# Side-chain substitutions in a minibinder against a bacterial glyoxalase family protein

The target was a bacterial protein of the glyoxalase/bleomycin resistance/extradiol dioxygenase family.

Target sequence: MIASLNPFLNFAGDAKAAIALYEKALGAKVEAIMPWTAEMMGGGDVPPGMTDKVMYAKLAIGNGAIELSDVPPGIEVGVGNNHQVILHIETPDKLDKIFNALGDGGEVQMPPENMFWGARYAKLVDRFGISWAFHCQLEPPPQ

Starting binder sequence: SLLDDFIKGFIELMRAFNKIIKEAREKMEAAGLSKETIDETDEAMKNVQYAVAGYIMQAFMHYYNSLQ

Co-folded model of the target and the binder:
Amino acid sequence: MIASLNPFLNFAGDAKAAIALYEKALGAKVEAIMPWTAEMMGGGDVPPGMTDKVMYAKLAIGNGAIELSDVPPGIEVGVGNNHQVILHIETPDKLDKIFNALGDGGEVQMPPENMFWGARYAKLVDRFGISWAFHCQLEPPPQ
Amino acid sequence: SLLDDFIKGFIELMRAFNKIIKEAREKMEAAGLSKETIDETDEAMKNVQYAVAGYIMQAFMHYYNSLQ
Repeated sequence: MIASLNPFLNFAGDAKAAIALYEKALGAKVEAIMPWTAEMMGGGDVPPGMTDKVMYAKLAIGNGAIELSDVPPGIEVGVGNNHQVILHIETPDKLDKIFNALGDGGEVQMPPENMFWGARYAKLVDRFGISWAFHCQLEPPPQ
Repeated sequence: SLLDDFIKGFIELMRAFNKIIKEAREKMEAAGLSKETIDETDEAMKNVQYAVAGYIMQAFMHYYNSLQ
């Protein structure tokens, strides 16, 4: 049995800014954060340019979580289009507010629209290159 | 606490890495290797340390989170 499923997001040094965006836009709560510091490295060198960057973080969002880190230099962080994180949101007003906040500085792929099958839907890539989809049921499904 | 004990051990492991890297650099200097060779080897050893640090932190935090 699979106990849970969490996306893990890699950043090239801007994970703290991403956490701030997700706290503001998604109501994310930081449950753990571990830094790249000289103290954590036993008084030795921190990866170049990585002082106080995020070695590991976990954010609680709704009933789920995302995990993330700033990868050390020399590991490329690519932006792909063959995956996305889907947010199931309770109301259309909340969907629109989250879409606008999360999409600040990003690229809109589908603006929020009511679909003929009874859902409000949107898609964007945030300013860190993370792909998001937004879904809200406009009326309860038949029982 | 389990997390506090892990962090303490993690830092001790990093100190052991630092000592190995420092001793290796000193031996290369004493052997008369070029500055370029010493600097390249030192950087390579530190990059291994950084990868191990990231991997161990992620692996432990996955375990720790599963207990919460």

All structures and outcomes were computational predictions, with nothing measured in a laboratory.

## Helix 2 and the edges of the interface

Trial 1 made two substitutions in the binder's helix 2, N47D and G54W. N47 had no lasting contact with the target, and G54 only grazed target W36. The variant was predicted to bind better and became the best design so far. The new W54 lay against target W36, V71, P72 and I75, and both touched and hydrogen-bonded to target S69, while D47 just brushed target P73. Tryptophan offers a broad nonpolar ring with a hydrogen-bond donor, and it probably filled a hollow that glycine had left empty. The two substitutions were not tested apart, however, so the gain belonged to the pair.

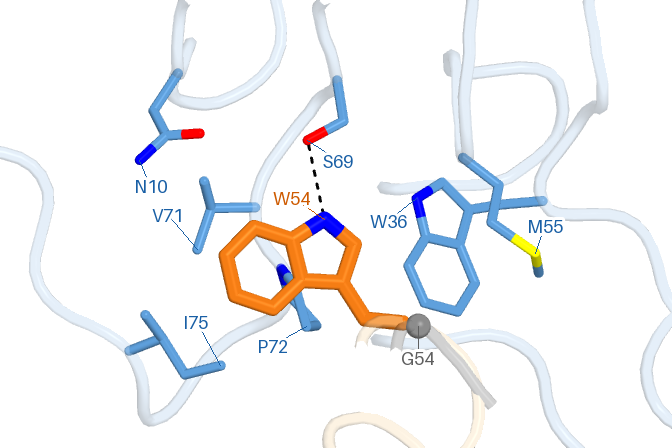
Binder substitution G54W, with the old residue in gray, the new side chain in orange and target residues, including W36, S69, V71, P72 and I75, in blue. Each close-up shows one of several predicted models, with close polar atoms joined by dashes; some don't hold up in repeat predictions, and the text doesn't count them.

Trial 2 introduced K27R in helix 1, where the lysine made no steady contact with the target. The design ranked about the same, and K27 was retained. The arginine did not engage the target either, and exchanging one positive side chain for another away from the interface presumably changed little.

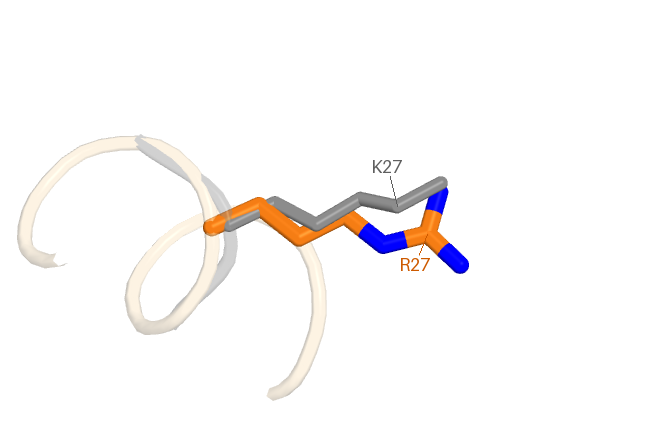
Binder substitution K27R, with no target residue near enough to be drawn.

Trial 3 combined E43K and H62Q in helix 2. Binder E43 had no regular partner on the target, whereas H62 formed a hydrogen bond to target E67. The modelled interaction got stronger, and both substitutions were carried forward. K43 stayed out of contact, and Q62 gave up the hydrogen bond for light touches on target F8 and E67. These contacts did not explain the improvement, but they showed that a design could do well without that bond.

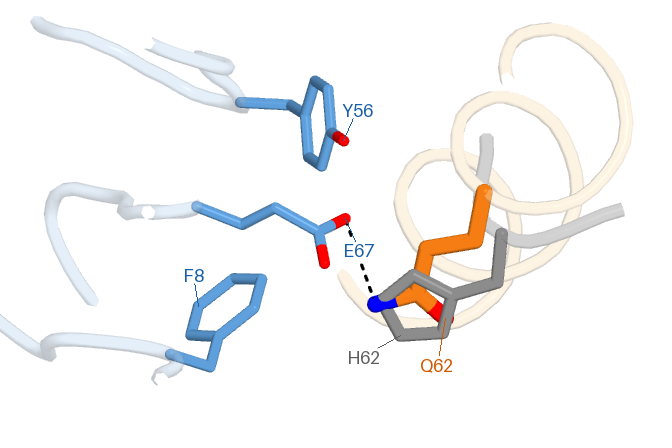
Binder substitution H62Q beside target F8, Y56 and E67.

## Around target M41, F8 and M34

Trial 4 made the substitutions M14K and Q49H, one on each binder helix. Both original side chains rested against target M41. Predicted affinity was far lower than for the best design so far, and the pair was discarded. K14 and H49 still met target M41, and binder Y50 gained a contact with target P48. The likely difficulty lay in the kind of contact: lysine brought a charge to a nonpolar methionine, where shedding its water would be costly. The rigid histidine ring may also have fitted less well than glutamine.

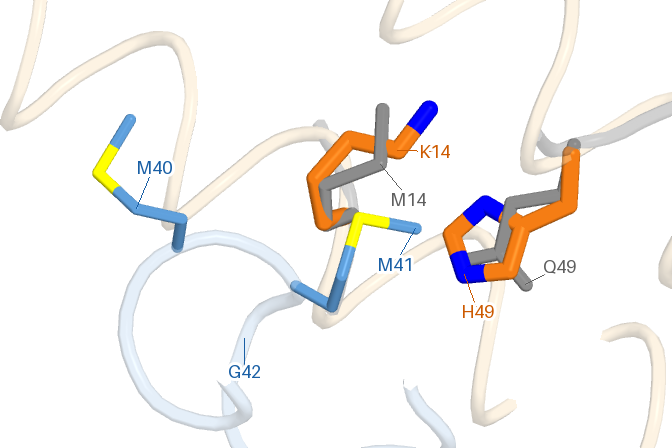
Binder substitutions M14K and Q49H near target M40, M41 and G42.

In trial 5, neighbouring residues of helix 2 were changed by Q58K and A59S. Binder Q58 lay against target F8, and A59 had no persistent target contact. This design ranked better and became the best design so far. Binder K58 kept the contact with target F8, S59 remained off the interface, and binder A53 lost its contact with target W36. Lysine can suit an aromatic neighbour, through either its hydrocarbon stem or the attraction of its charge to the ring. That was only a possible explanation, since no new contact appeared and neither substitution was tried alone.

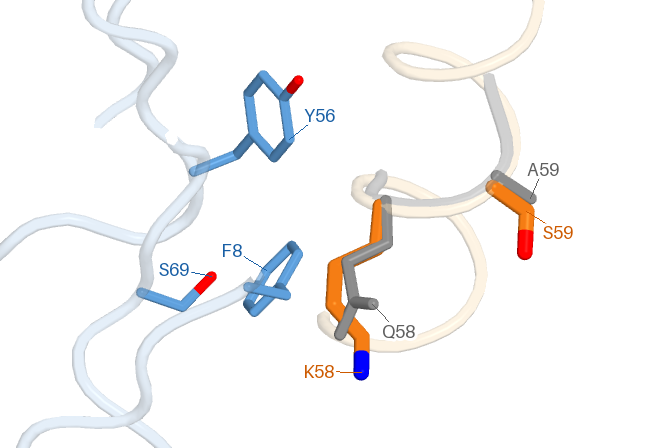
Binder substitutions Q58K and A59S with target F8, Y56 and S69.

Trial 6 tested L3A, near the start of helix 1, where the leucine leaned on target M34. The substitution was predicted to weaken binding and was dropped. Alanine no longer reached the target, which suggested that the nonpolar contact between leucine and methionine was useful even this close to the end of the chain.

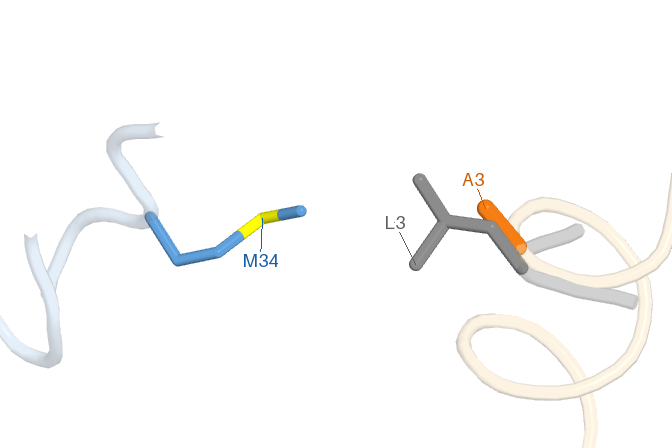
Binder substitution L3A next to target M34.

## The target loops at P72 to I75 and around M40

Trial 7 paired A44E with A51L in helix 2. Binder A44 made no stable target contact, and A51 only skimmed target P72. The variant ranked worse, so the best design so far stood. L51 reached target I75, while E44 found no partner. Binder Y50 gained a hydrogen bond to the backbone of target V46 but lost its contact with target P72. With contacts both gained and lost, this trial alone could not show which substitution was responsible.

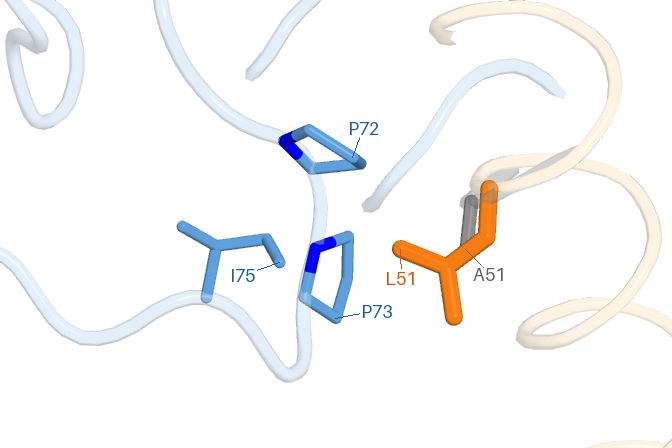
Binder substitution A51L with target P72, P73 and I75.

Trial 8 changed helix 1 with F10Y and I11G. Binder F10 sat against target M40 and M55, and I11 against target E39 and M40. The modelled interaction got much weaker, and neither substitution was kept. Y10 still touched target M40 and hydrogen-bonded to its backbone, but no longer met target M55, and G11 made no steady contact. Along the same helix, L3 parted from target M34 and I7 from target M40. Glycine removes a side chain and tends to destabilize helices, while tyrosine adds a polar group, so either could have disturbed the seating of helix 1 on the methionines.

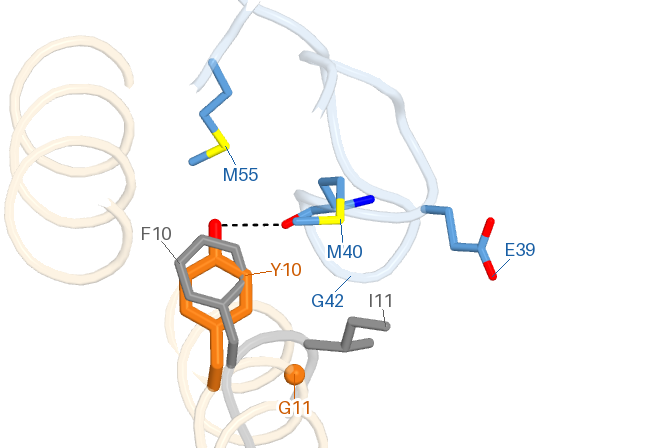
Binder substitutions F10Y and I11G among target E39, M40, G42 and M55.

## Helix 2 against the target's methionines

Trial 9 made the single substitution A53R, at an alanine that rested on target M41. The design was predicted to bind far worse and was set aside. R53 made only glancing contact with target M41 and M55. Binder Q49 and Y50 both lost target M41, and binder L3 lost target M34. A long, charged side chain apparently could not be accommodated in this close, nonpolar space without displacing its neighbours.

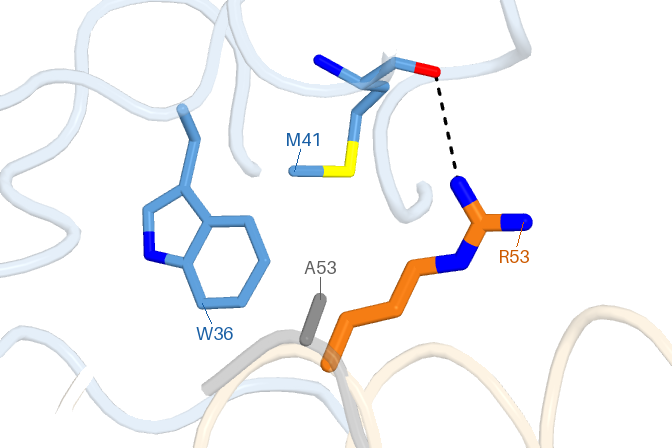
Binder substitution A53R beside target W36 and M41.

Trial 10 combined K46N with A53I. Binder K46 formed a salt bridge with target D45, and A53 touched target M41 as before. Predicted affinity fell sharply, and the best design so far was unchanged. I53 contacted target W36 and M41, but N46 did not replace the salt bridge. Binder N18 lost its hydrogen bond to the backbone of target G42, binder Q49 lost target M41, and binder Y50 exchanged its contact with target V46 for one with P48. The missing charge pair, crowding by the branched isoleucine, or both could have accounted for the result.

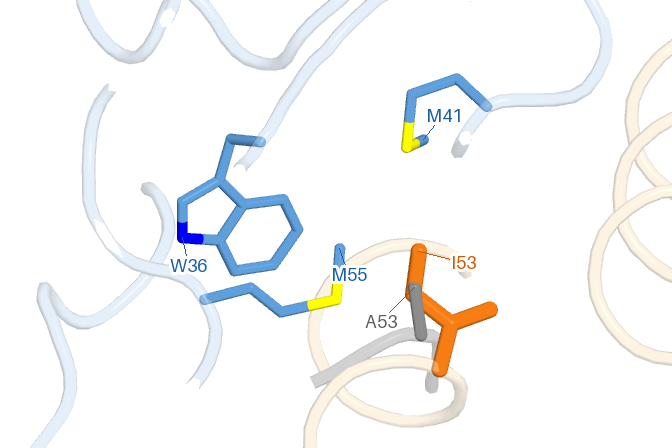
Binder substitution A53I with target W36, M41 and M55.

Trial 11 restored a starting residue through D47N and added M57W. Binder D47 lightly touched target P73, while M57 nestled against target M34 and M55. The variant ranked far worse and was not pursued. N47 made the same faint contact as the aspartate, and W57 reached target M40 as well as M34 and M55. On the binder's helix 1, however, I7 lost target M40, F10 lost target M55 and I11 lost target E39. The bulky ring may have taken space that helix 1 needed, although a contribution from D47N could not be excluded.

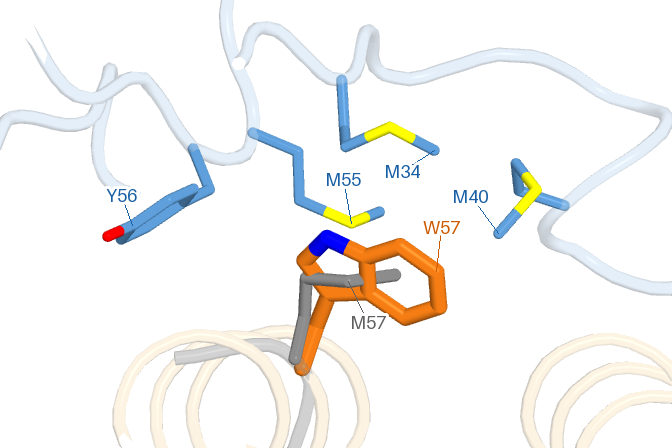
Binder substitution M57W among target M34, M40, M55 and Y56.

## The surfaces at target I75 and M41

Trial 12 applied A51L by itself, replacing the alanine that skimmed target P72. It was predicted to strengthen binding and was carried forward. As in trial 7, L51 settled against target I75 and binder Y50 lost target P72. The new nonpolar contact seemed to outweigh that loss. Because trials 7 and 12 began from the same design, the comparison pointed to A44E as the liability in the earlier pair, even though E44 had no steady contact with the target.

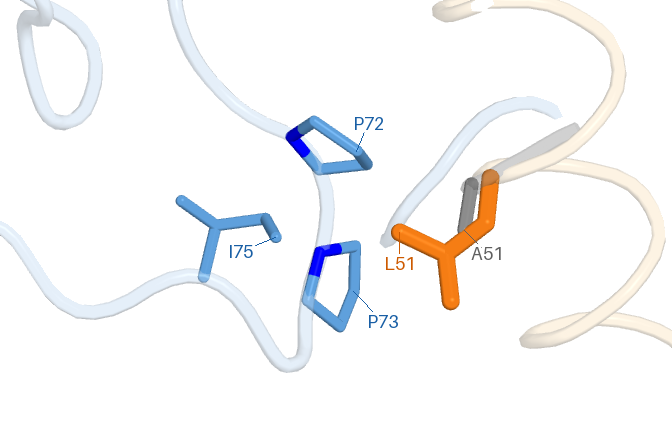
Binder substitution A51L near target P72, P73 and I75.

Trial 13 introduced A53F at the binder alanine facing target M41. The modelled interaction got weaker, and alanine stayed. Despite its size, F53 made no consistent contact with the target. Binder Y50 gained a hydrogen bond to the backbone of target D45, but binder Q49 lost target M41, as it had in the variants with arginine and isoleucine here. This shared loss suggested that position 53 had little room for a larger side chain, whether charged or nonpolar.

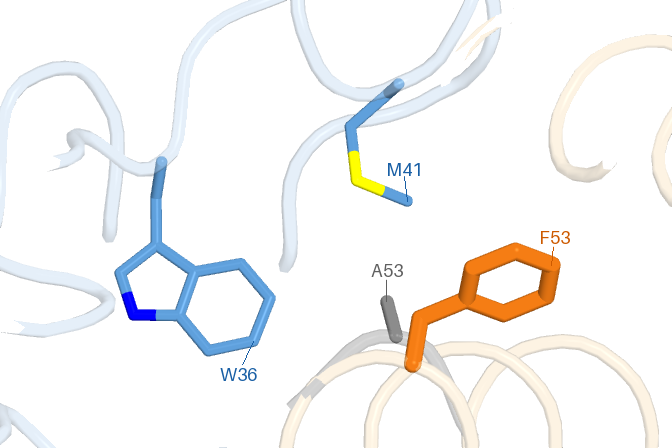
Binder substitution A53F with target W36 and M41.

Trial 14 made I7A and M14Y in helix 1. Binder I7 lay across target M34 and M40, and M14 against target M41. The pair was predicted to weaken binding greatly and was rejected. A7 only brushed target M40, while Y14 kept the contact with target M41 and hydrogen-bonded to the backbone of target D45. Binder F10 gained target M41, and at target G42 binder I11 added a contact and R15 a backbone hydrogen bond. In exchange, binder L3 lost target M34, and binder N18 lost its hydrogen bonds to the backbones of target M41 and G42. Shrinking one side chain while enlarging another probably shifted the helix into a less favorable position.

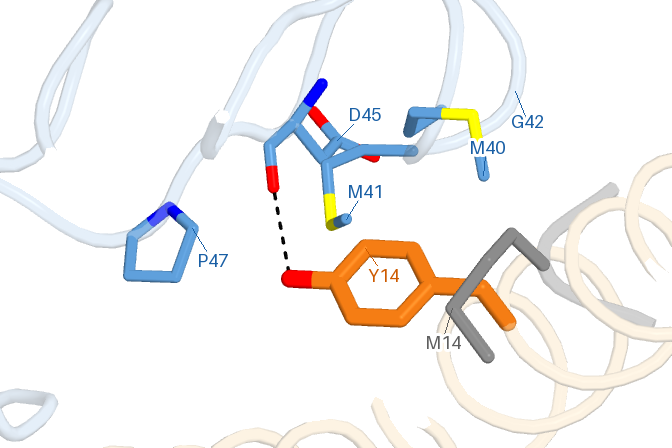
Binder substitution M14Y near target M40, M41, G42, D45 and P47.

Trial 15 tested L51N, replacing the leucine that rested on target I75. Predicted affinity was lower, so leucine was retained. N51 made only marginal contact with target I75, and its shorter, polar side chain was presumably a poorer match for that hydrocarbon surface.

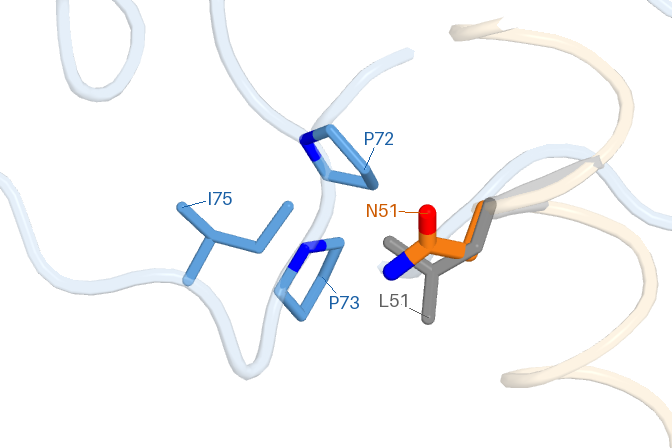
Binder substitution L51N beside target P72, P73 and I75.

Trial 16 made L51T, again exchanging the binder leucine in contact with target I75. The design ranked far worse and was not kept. T51 missed target I75 and merely grazed target P72 and P73. Threonine was probably too short to reach the isoleucine, and its branching near the backbone also suits a helix less well than leucine's shape does.

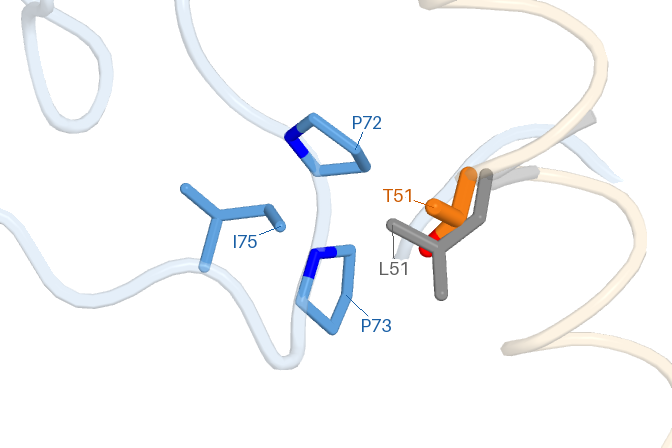
Binder substitution L51T with target P72, P73 and I75.

## The interface as a whole

The best design overall came from trial 12. It carried E43K, N47D, A51L, G54W, Q58K, A59S and H62Q, ranked far better than the starting design, and had a confidently predicted interface.

Final binder sequence: SLLDDFIKGFIELMRAFNKIIKEAREKMEAAGLSKETIDETDKAMKDVQYLVAWYIMKSFMQYYNSLQ

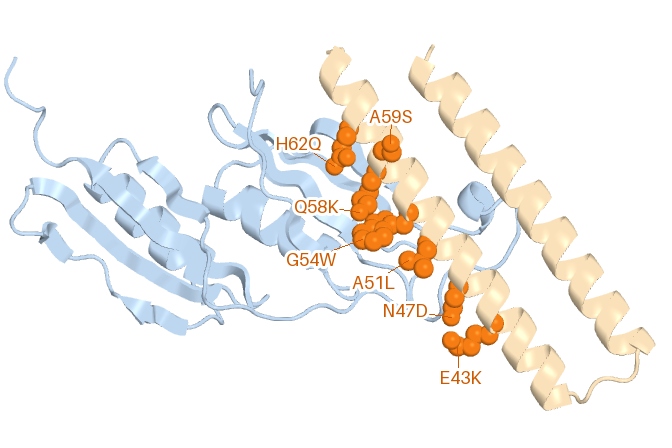
The whole final complex, with the target in pale blue, the binder in pale orange and the side chains that differ from the start as orange spheres.

The predictions favored a binder that covered target M34, M40, M41 and M55 with closely fitted nonpolar side chains: L3, I7, F10, I11 and M14 on helix 1, and A53, M57 and M61 on helix 2. Added bulk was favored toward the target's V71 to I75 loop, where leucine was the best residue tried at binder position 51 and W54, introduced alongside D47, made broad contact. Binder Y50 laid its ring against target M41 and the nearby loops, binder Q49 also met target M41, and binder K58 lay against target F8. The best model kept its polar links as well, from binder N18 to the backbones of target M41 and G42, K46 to target D45, Y50 to the backbone of target V46, W54 to target S69, and N65 to target Y56.

In the binder, the predictions disfavored enlarging A53, trimming L3, placing a short polar residue at position 51, and adding glutamate at position 44 alongside L51. On the less certain evidence of paired substitutions, they also argued against charge or an aromatic ring at position 14, tryptophan at position 57, small residues at positions 7 and 11, and giving up the K46 salt bridge. Around the target's methionines, they favored preserving the existing fit over adding contacts at its expense.